# Reading a minibinder interface on a DUF2148 protein

A tryptophan stands out in this binding site, offering both a broad ring to pack against and a ring NH for hydrogen bonding. Around it lie strands and helices that mix nonpolar side chains with charged ones. The target is a bacterial DUF2148 domain-containing protein, and the binder is a helical minibinder of 63 residues.

Target sequence: MSKQRSIKQFEEDRAAAARIAARLLLASGTTSPRVGGVGECTIHIVDDECDIEDLCQAVEDMADDNKAWKFFRRDAAMLRDADAVLLITSLRCLDDPADINCNMCGKITCDYLREAERLAPAPEVAFTGPLCVFRANNIAYALDGVISQARNLGVDYGVFWSAGAAAMRLGILPKATGFALAVAISVTEKSPFRDIPKRYDEINERTMNDRTIQRLWPQFRSIYS

Starting binder sequence: GRRELVDRFARNRPSVKIAFLIAVQYANASDPDTEEGRRDVFFAFRGFEMAANGDDDFERLLD

Structure prediction before any mutation:
């Protein structure tokens, strides 16, 4: 057997393992706890090389729509090295009404939330908001299940809200989709999602991360105190 | 100061579930018609990704 055949067989087996892992992650996310009475949280897999490239290009295209999204180009570079991308999705309240009327999303009733969902988002806005808190809770459980299983399997992962927004714009998800979050995975020696090149942009990103922590810290303190 | 705050966040980082829910709650309260509100949504999801993707982003804040 030639050396080239052995290398090709290894790469085929590695790629197959990544596709199997994606489906095991989907299973863990699907079986995660749900807040009852609110619609389905579904997980979709993008594991075809051409489909991953289309998603990455969509992420890059969005980088020009908002100056705060310049980091989308870096996200796209990491995503191009992914073996698969899981898209954790939730339906719009318009397409899956529960009418709990809890006011927790900021709309007085679920009717007002559905009215907001009918509006097309502006190019510089990633998602039509607000997001129903019960649907957000179900996405959070699914995400935790996906990430926990990735850790159990030793699969590298990265979470990308950029690719979730891009997937919705690309039109690869059902039209009834109200929100999407991406989890990219890799079965490689080095994680493509954690080795960020040092650049001048890193200094600017550090300043934004400081502001992010400062704005979130009061919420974290109220939860942990 | 700021270093101590970052150290506390890194040591007391919430679960991915809680981080996502905090980010959504913060984004839901933001005014999308203002630049500040849109920036707040950006920071909310950025903080969620930092919690979900691991400690490397927090360590960079100490440099």
């Amino acid at each position: 057997m030639s050396k080239q055949r052995s290398i090709k067989q290894f790469e085929e087996d590695r790629a197959a393992a990544a596709r199997i892992a994606a489906r095991l992650l989907l299973a863990s996310g699907t079986t995660s706890p749900r807040v009852g009475g609110v619609g389905e949280c579904t997980i979709h897999i993008v594991d075809d090389e051409c489909d991953i490239e289309d998603l990455c290009q969509a992420v890059e295209d969005m980088a020009d729509d908002n100056k705060a999204w310049k980091f989308f180009r870096r996200d796209a570079a990491m995503l191009r090295d992914a073996d698969a991308v899981l898209l954790i999705t939730s339906l719009r309240c318009l397409d899956d009404p529960a009418d709990i009327n809890c006011n927790m999303c900021g709309k007085i009733t679920c009717d007002y939330l559905r009215e907001a969902e009918r509006l097309a988002p502006a190019p510089e806005v990633a998602f039509t908001g607000p997001l129903c808190v019960f649907r957000a809770n179900n996405i959070a459980y699914a995400l935790d299940g996906v990430i926990s299983q990735a850790r159990n399997l030793g699969v590298d992962y990265g979470v990308f809200w950029s690719a979730g927004a891009a997937a919705m714009r690309l039109g690869i998800l059902p039209k009834a989709t109200g929100f999407a979050l991406a989890v990219a995975i890799s079965v490689t020696e080095k994680s493509p999602f954690r080795d960020i090149p040092k650049r001048y942009d890193e200094i600017n990103e550090r300043t934004m991360n400081d502001r992010t922590i400062q704005r979130l810290w009061p919420q974290f303190r109220s939860i942990y105190s | 100061g700021r270093r101590e705050l970052v150290d506390r966040f890194a040591r007391n980082r919430p679960s991915v579930k809680i981080a996502f829910l905090i980010a959504v709650q913060y984004a839901n309260a933001s005014d999308p018609d203002t630049e500040e509100g849109r920036r707040d949504v950006f920071f909310a999801f950025r903080g969620f990704e930092m919690a979900a993707n691991g400690d490397d982003d927090f360590e960079r804040l100490l440099d």

All structures and binding effects here are model predictions, and experiments might show something different.

In the starting design, binder helix 2 lies along the target helix that carries A136, A140 and I147. Binder helix 3 meets the tryptophan, W161, and the target strand leading into it. Each round compares one mutation with the parent sequence, meaning the best design so far.

## Round 1: V16I

Binder V16, in helix 2, rests against target L143 and I147. Isoleucine keeps its branched shape and adds one carbon.

The variant is predicted to bind about as well as the parent sequence, which stays unchanged. Its placement on the target is uncertain, so contacts cannot explain the tie.

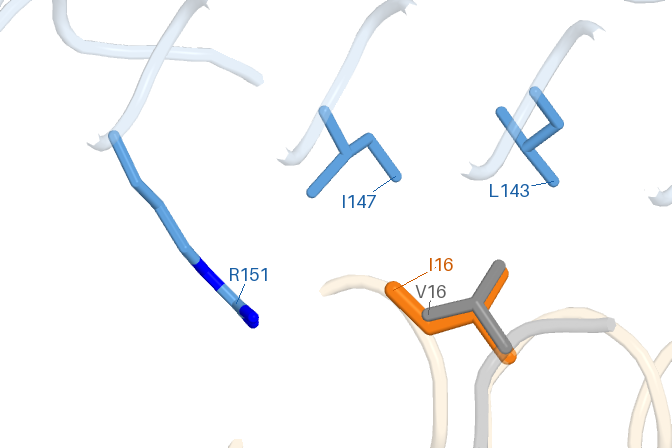
V16I near target L143, I147 and R151, with the old side chain in gray, the new one in orange and target residues in blue. Each close-up shows one of several predicted models, with close polar atoms joined by dashes; some don't hold up in repeat predictions, and the text doesn't count them.

## Round 2: K17R

Next along helix 2, binder K17 lies against target A140, Y141 and D144. Arginine spreads the same positive charge over a broader tip.

Predicted binding is essentially unchanged, and lysine stays. Arginine still touches A140 and Y141, though no longer D144. A long, positively charged side chain of either kind seems to serve.

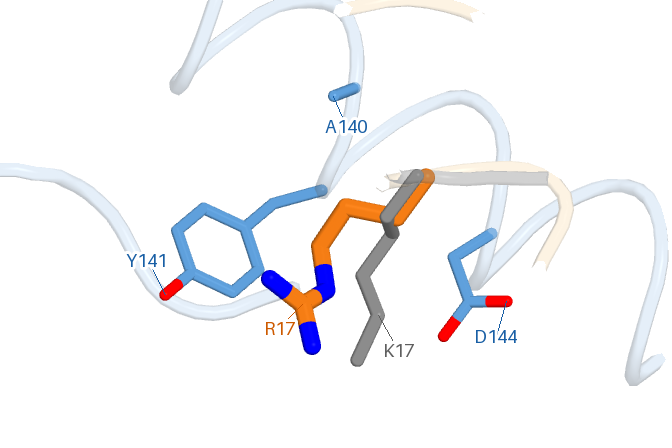
K17R beside target A140, Y141 and D144.

## Round 3: E49Q

Binder E49, in helix 3, contacts target F160 and W161, hydrogen bonds to the side chain and backbone of W161, and sits near the negative D75. Glutamine replaces its carboxylate with a neutral amide.

This design is predicted to bind better and becomes the parent sequence. Q49 packs against target V159 and F160, keeps the bond to the W161 backbone, and now hydrogen bonds to D75. The likely reason is that an amide can donate a hydrogen bond, turning a repelling neighbour into a partner with little change in size.

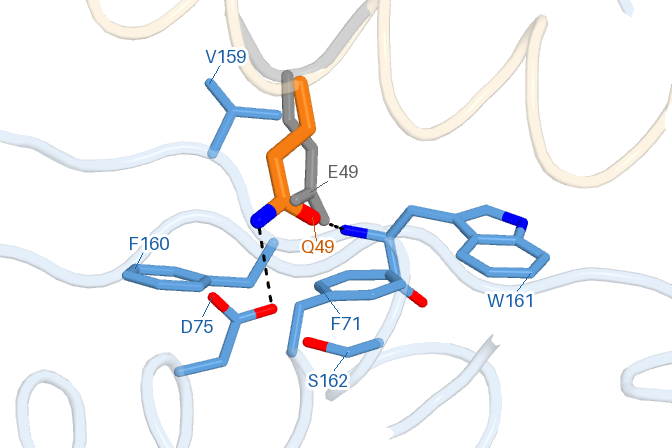
E49Q among target F71, D75, V159, F160, W161 and S162.

## Round 4: N53M

One turn further along helix 3, binder N53 touches target G158 and V159. It hydrogen bonds to the V159 backbone and, through its own backbone, to target R194. Methionine is longer and nonpolar.

The mutant is predicted to bind worse, so N53 remains. No reliable structure of the complex emerges, but methionine lacks the amide that probably lets asparagine satisfy the target strand's backbone.

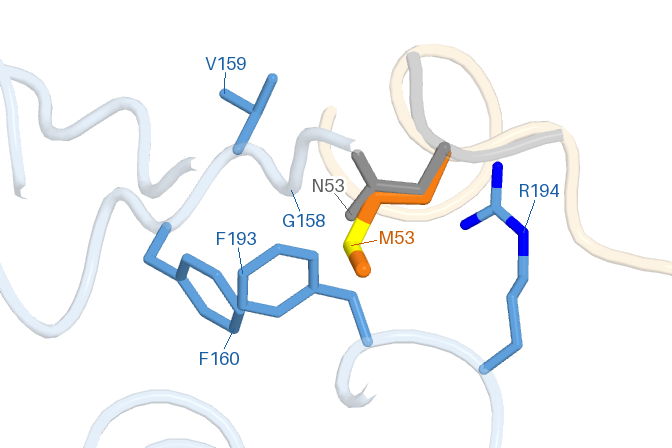
N53M with target G158, V159, F160, F193 and R194.

## Round 5: A52Y

The methyl group of binder A52, in helix 3, meets target V159. Tyrosine puts a large aromatic ring in its place.

With tyrosine, the design is predicted to bind far worse and is set aside. The model cannot place it with confidence. One plausible reading is that the helix passes too close to the target strand to leave room for a ring.

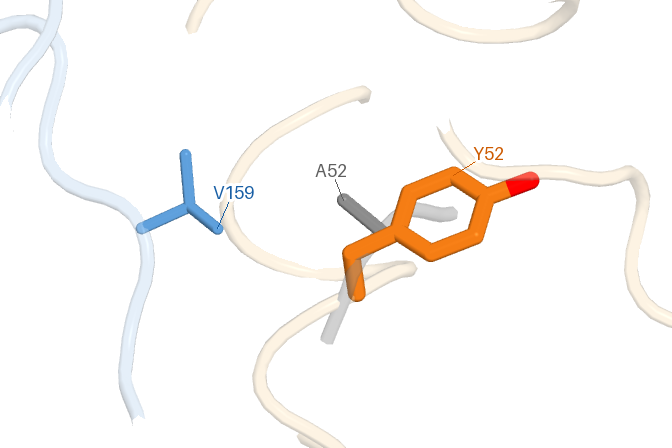
A52Y next to target V159.

## Round 6: R46L

Binder R46, in helix 3, leans on target F71 and forms a salt bridge with E205, but also lies near the positive R74. Leucine is shorter and purely hydrophobic.

R46L is predicted to bind worse and is not kept. Leucine touches target F71 and M208, and the binder shifts, gaining contacts that include a salt bridge from its D40 to target R215. Losing a polar group at position 46 may cost more than relief from R74 returns, although the shift clouds the comparison.

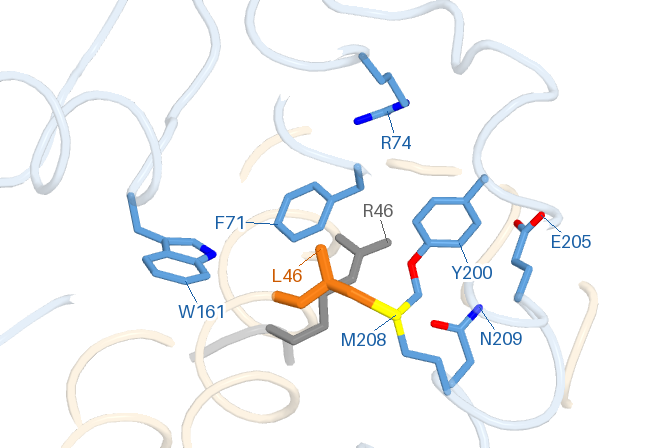
R46L amid target residues including F71, R74, W161, E205 and M208.

## Round 7: N28W

In helix 2, binder N28 sits against target P130 and hydrogen bonds to the backbone of L131, both in a loop. Tryptophan offers much more surface.

The result is a design predicted to bind far worse, and asparagine stays. There is no dependable pose to inspect. The bulky ring probably cannot reproduce the short amide's approach to the loop backbone.

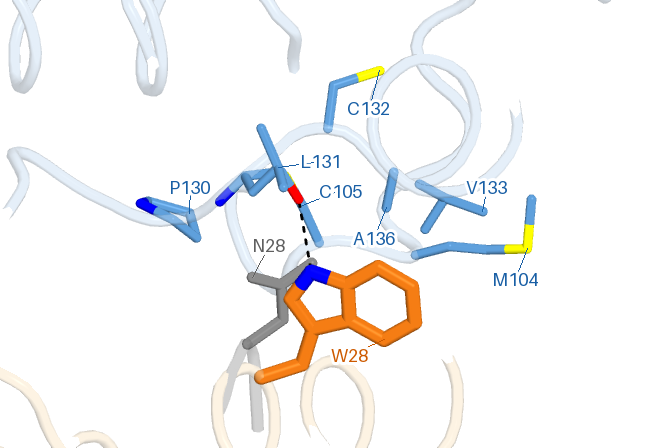
N28W near target residues including C105, P130, L131 and V133.

## Round 8: K17L

Binder K17, which contacts target A140, Y141 and D144, now becomes the branched, uncharged leucine.

This variant is predicted to bind worse, so the parent sequence keeps lysine. Leucine touches the same target residues, and a few contacts appear elsewhere, so the contacts alone do not explain the loss. Since arginine is tolerated, positive charge near the acidic D144 may be what helps.

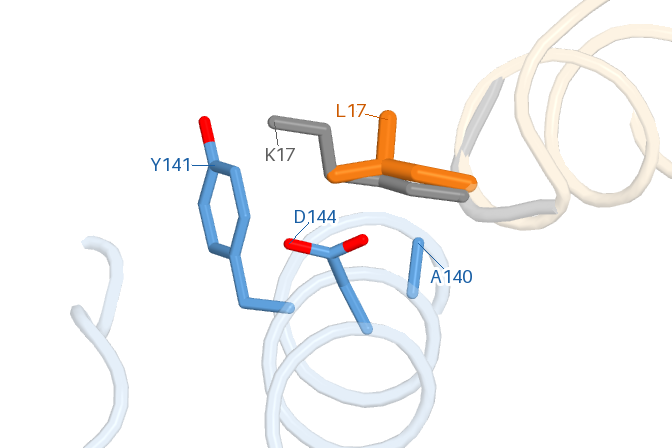
K17L against target A140, Y141 and D144.

## Round 9: A52Q

Glutamine, flexible and polar, replaces binder A52 where helix 3 meets target V159.

The mutant is predicted to bind far worse and is dropped. Its position on the target is unresolved. Glutamine and tyrosine differ in shape and flexibility but both greatly exceed alanine in size, which suggests that space is the constraint.

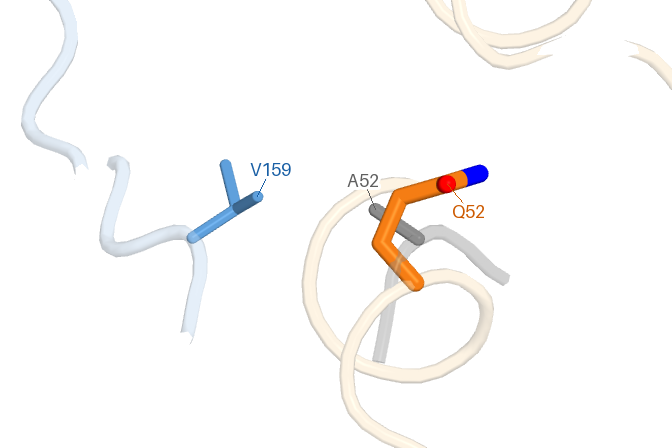
A52Q beside target V159.

## Round 10: N28Y

Binder N28, with its contact to target P130 and its bond to the L131 backbone, is changed to tyrosine, a ring tipped with a hydroxyl.

N28Y is predicted to bind far worse, leaving the parent sequence as it is. No trustworthy complex is obtained. Tyrosine and tryptophan can both form hydrogen bonds, so the loop seems to need a polar group at the right distance, on a compact side chain.

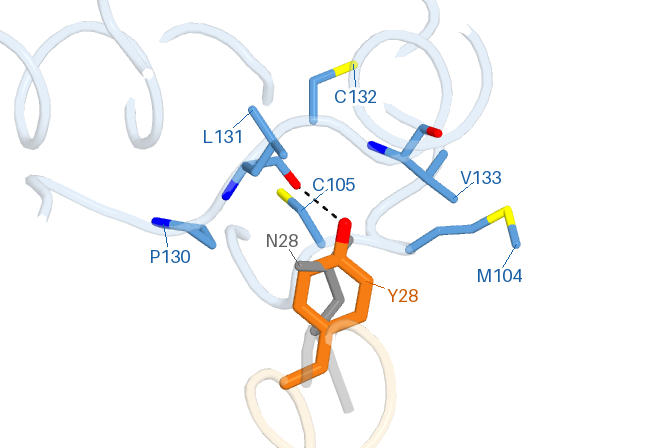
N28Y with target M104, C105, P130, L131, C132 and V133.

## Round 11: F48S

From helix 3, binder F48 reaches a hydrophobic patch made of target L143, V159 and L181. Serine exchanges the ring for a small hydroxyl group.

The serine variant is predicted to bind far worse, and F48 is retained. Although the model settles on no clear arrangement, serine is presumably too short and too polar to cover this patch.

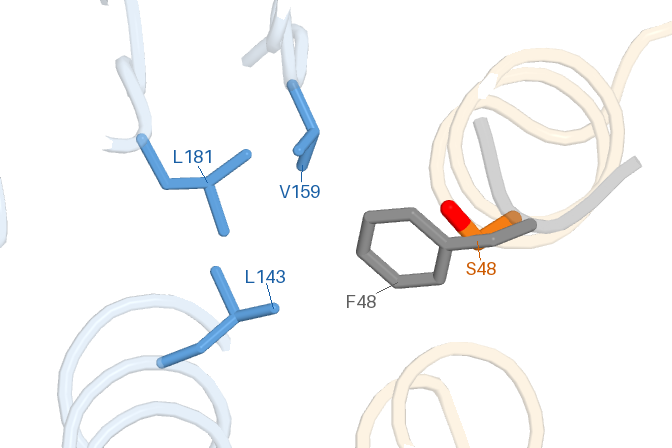
F48S facing target L143, V159 and L181.

## Round 12: M50V

Binder M50, in helix 3, only grazes target N209 in the parent sequence. Valine is shorter and branches next to the backbone.

This design is predicted to bind worse, so methionine stays. Valine packs against N209. Elsewhere, binder D40 gains a salt bridge with target R215, while binder D57 comes near the like-charged target E205. That repulsion, or valine's weaker preference for helices, could account for the loss.

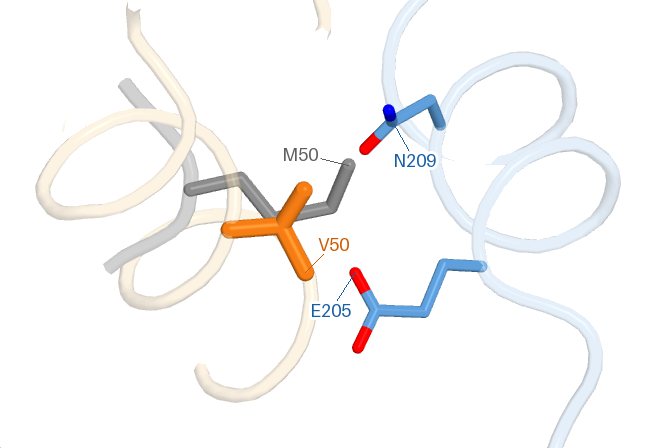
M50V near target E205 and N209.

## Round 13: V16P

Binder V16, against target L143 and I147, is replaced by proline, whose ring restricts the backbone and removes its NH group.

The proline variant is predicted to bind better, and V16P joins E49Q in the parent sequence. P16 touches I147 but not L143, and the binder shifts so that its N28 reaches target C105. Proline is often well tolerated near the start of a helix, as here. Given that isoleucine makes little difference, the gain may come from backbone geometry more than from hydrophobic surface.

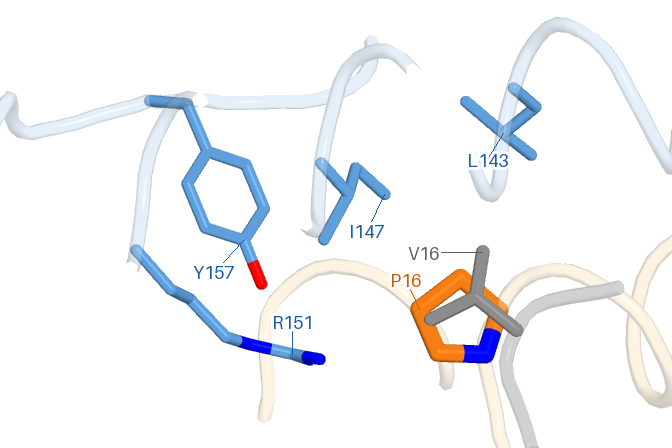
V16P with target L143, I147, R151 and Y157.

## Round 14: R46Q

In the current parent sequence, binder R46 contacts only target F71. Glutamine removes the charge while keeping a polar tip.

R46Q is predicted to bind better and is carried forward. Q46 hydrogen bonds to target W161, while binder N28 loses its contact with target C105. Leucine also removes the charge but cannot make such a bond, so the amide is the likely advantage. The two mutations are made in different parent sequences, however, which limits the comparison.

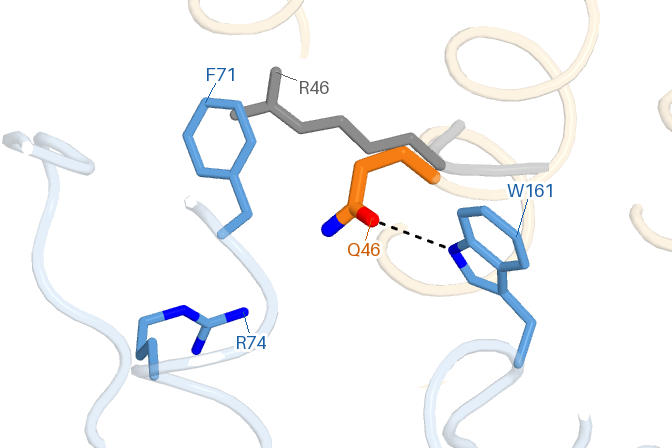
R46Q among target F71, R74 and W161.

## Round 15: F43V

Binder F43, in helix 3, touches target M208, R211, T212 and R215 in the starting design, but by now has no consistent contact with the target. Valine trims it to a small nonpolar group.

The trimmed design is predicted to bind better and becomes the parent sequence. V43 makes no lasting contact either, so direct interactions do not explain the gain. The binder does shift, and removing the ring may let it settle differently.

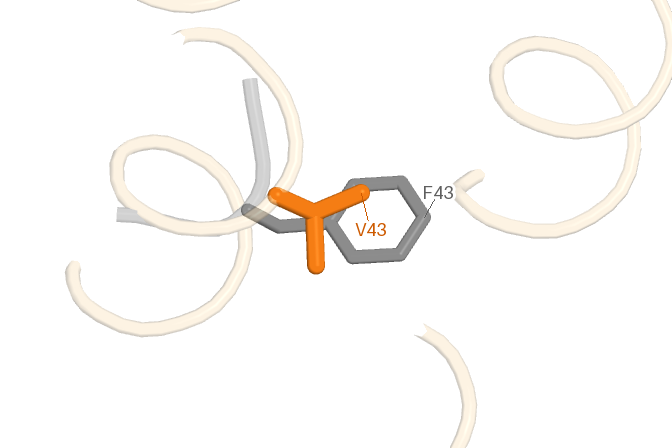
F43V, with the old binder laid onto the new pose and no target residue close enough to draw.

## Round 16: F20I

Binder F20, in helix 2, spans target A136, I139 and A140 on a helix and F179 and L181 on a strand. Isoleucine is also hydrophobic, but shorter and branched.

With isoleucine, the binder is predicted to bind worse, and F20 stays. I20 reaches only A140, and the pose moves, with binder K17 gaining a salt bridge to target D144. The pocket appears to need the ring's reach as well as its nonpolar character.

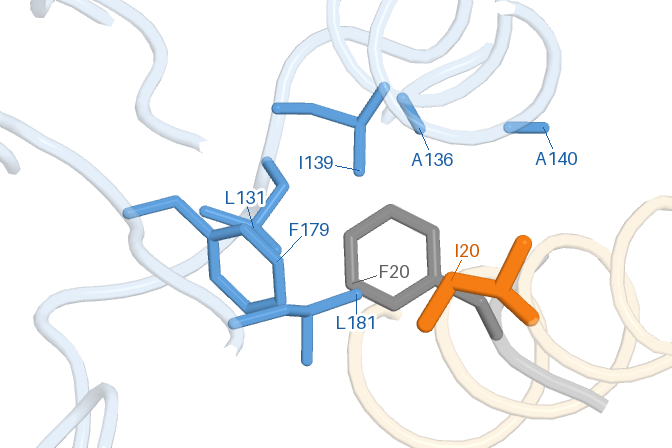
F20I with target L131, A136, I139, A140, F179 and L181.

## What this target wants from a binder

The best design overall carries V16P, F43V, R46Q and E49Q. It is predicted to bind far better than the start, and its interface is modelled with confidence.

Final binder sequence: GRRELVDRFARNRPSPKIAFLIAVQYANASDPDTEEGRRDVFVAFQGFQMAANGDDDFERLLD

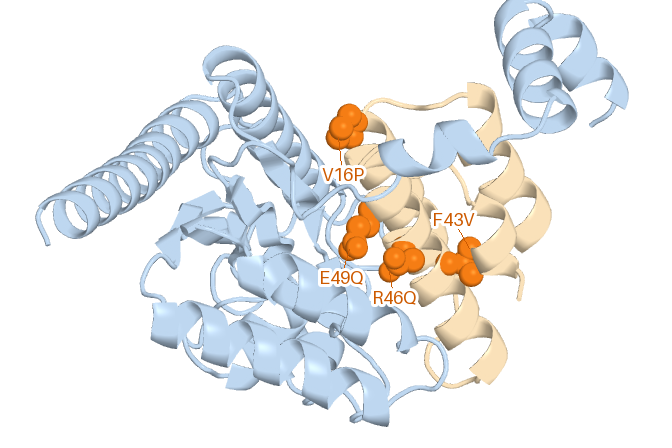
The final complex, with the target in pale blue, the binder in pale orange and side chains that differ from the start as orange spheres.

The predictions favor large aromatic side chains at binder positions 20 and 48, covering the hydrophobic surface around target I139, L143, V159 and L181. Binder L21, V24, F42 and F45 add further packing, though no round tests them.

Around that core, the predictions favor neutral amides. Binder Q46 and Q49 hydrogen bond to target W161, and Q49 also to D75, while binder N28 and N53 bond to the target backbone at L131 and V159. The binder also fares best with a positive residue at 17, alanine at 52, proline at 16, valine over phenylalanine at 43, and methionine over valine at 50.

The choices to avoid, by these same predictions, are extra bulk at binder positions 28 and 52, smaller side chains at 20 and 48, nonpolar replacements at 17, 46 and 53, and a negative charge at 49, beside target D75.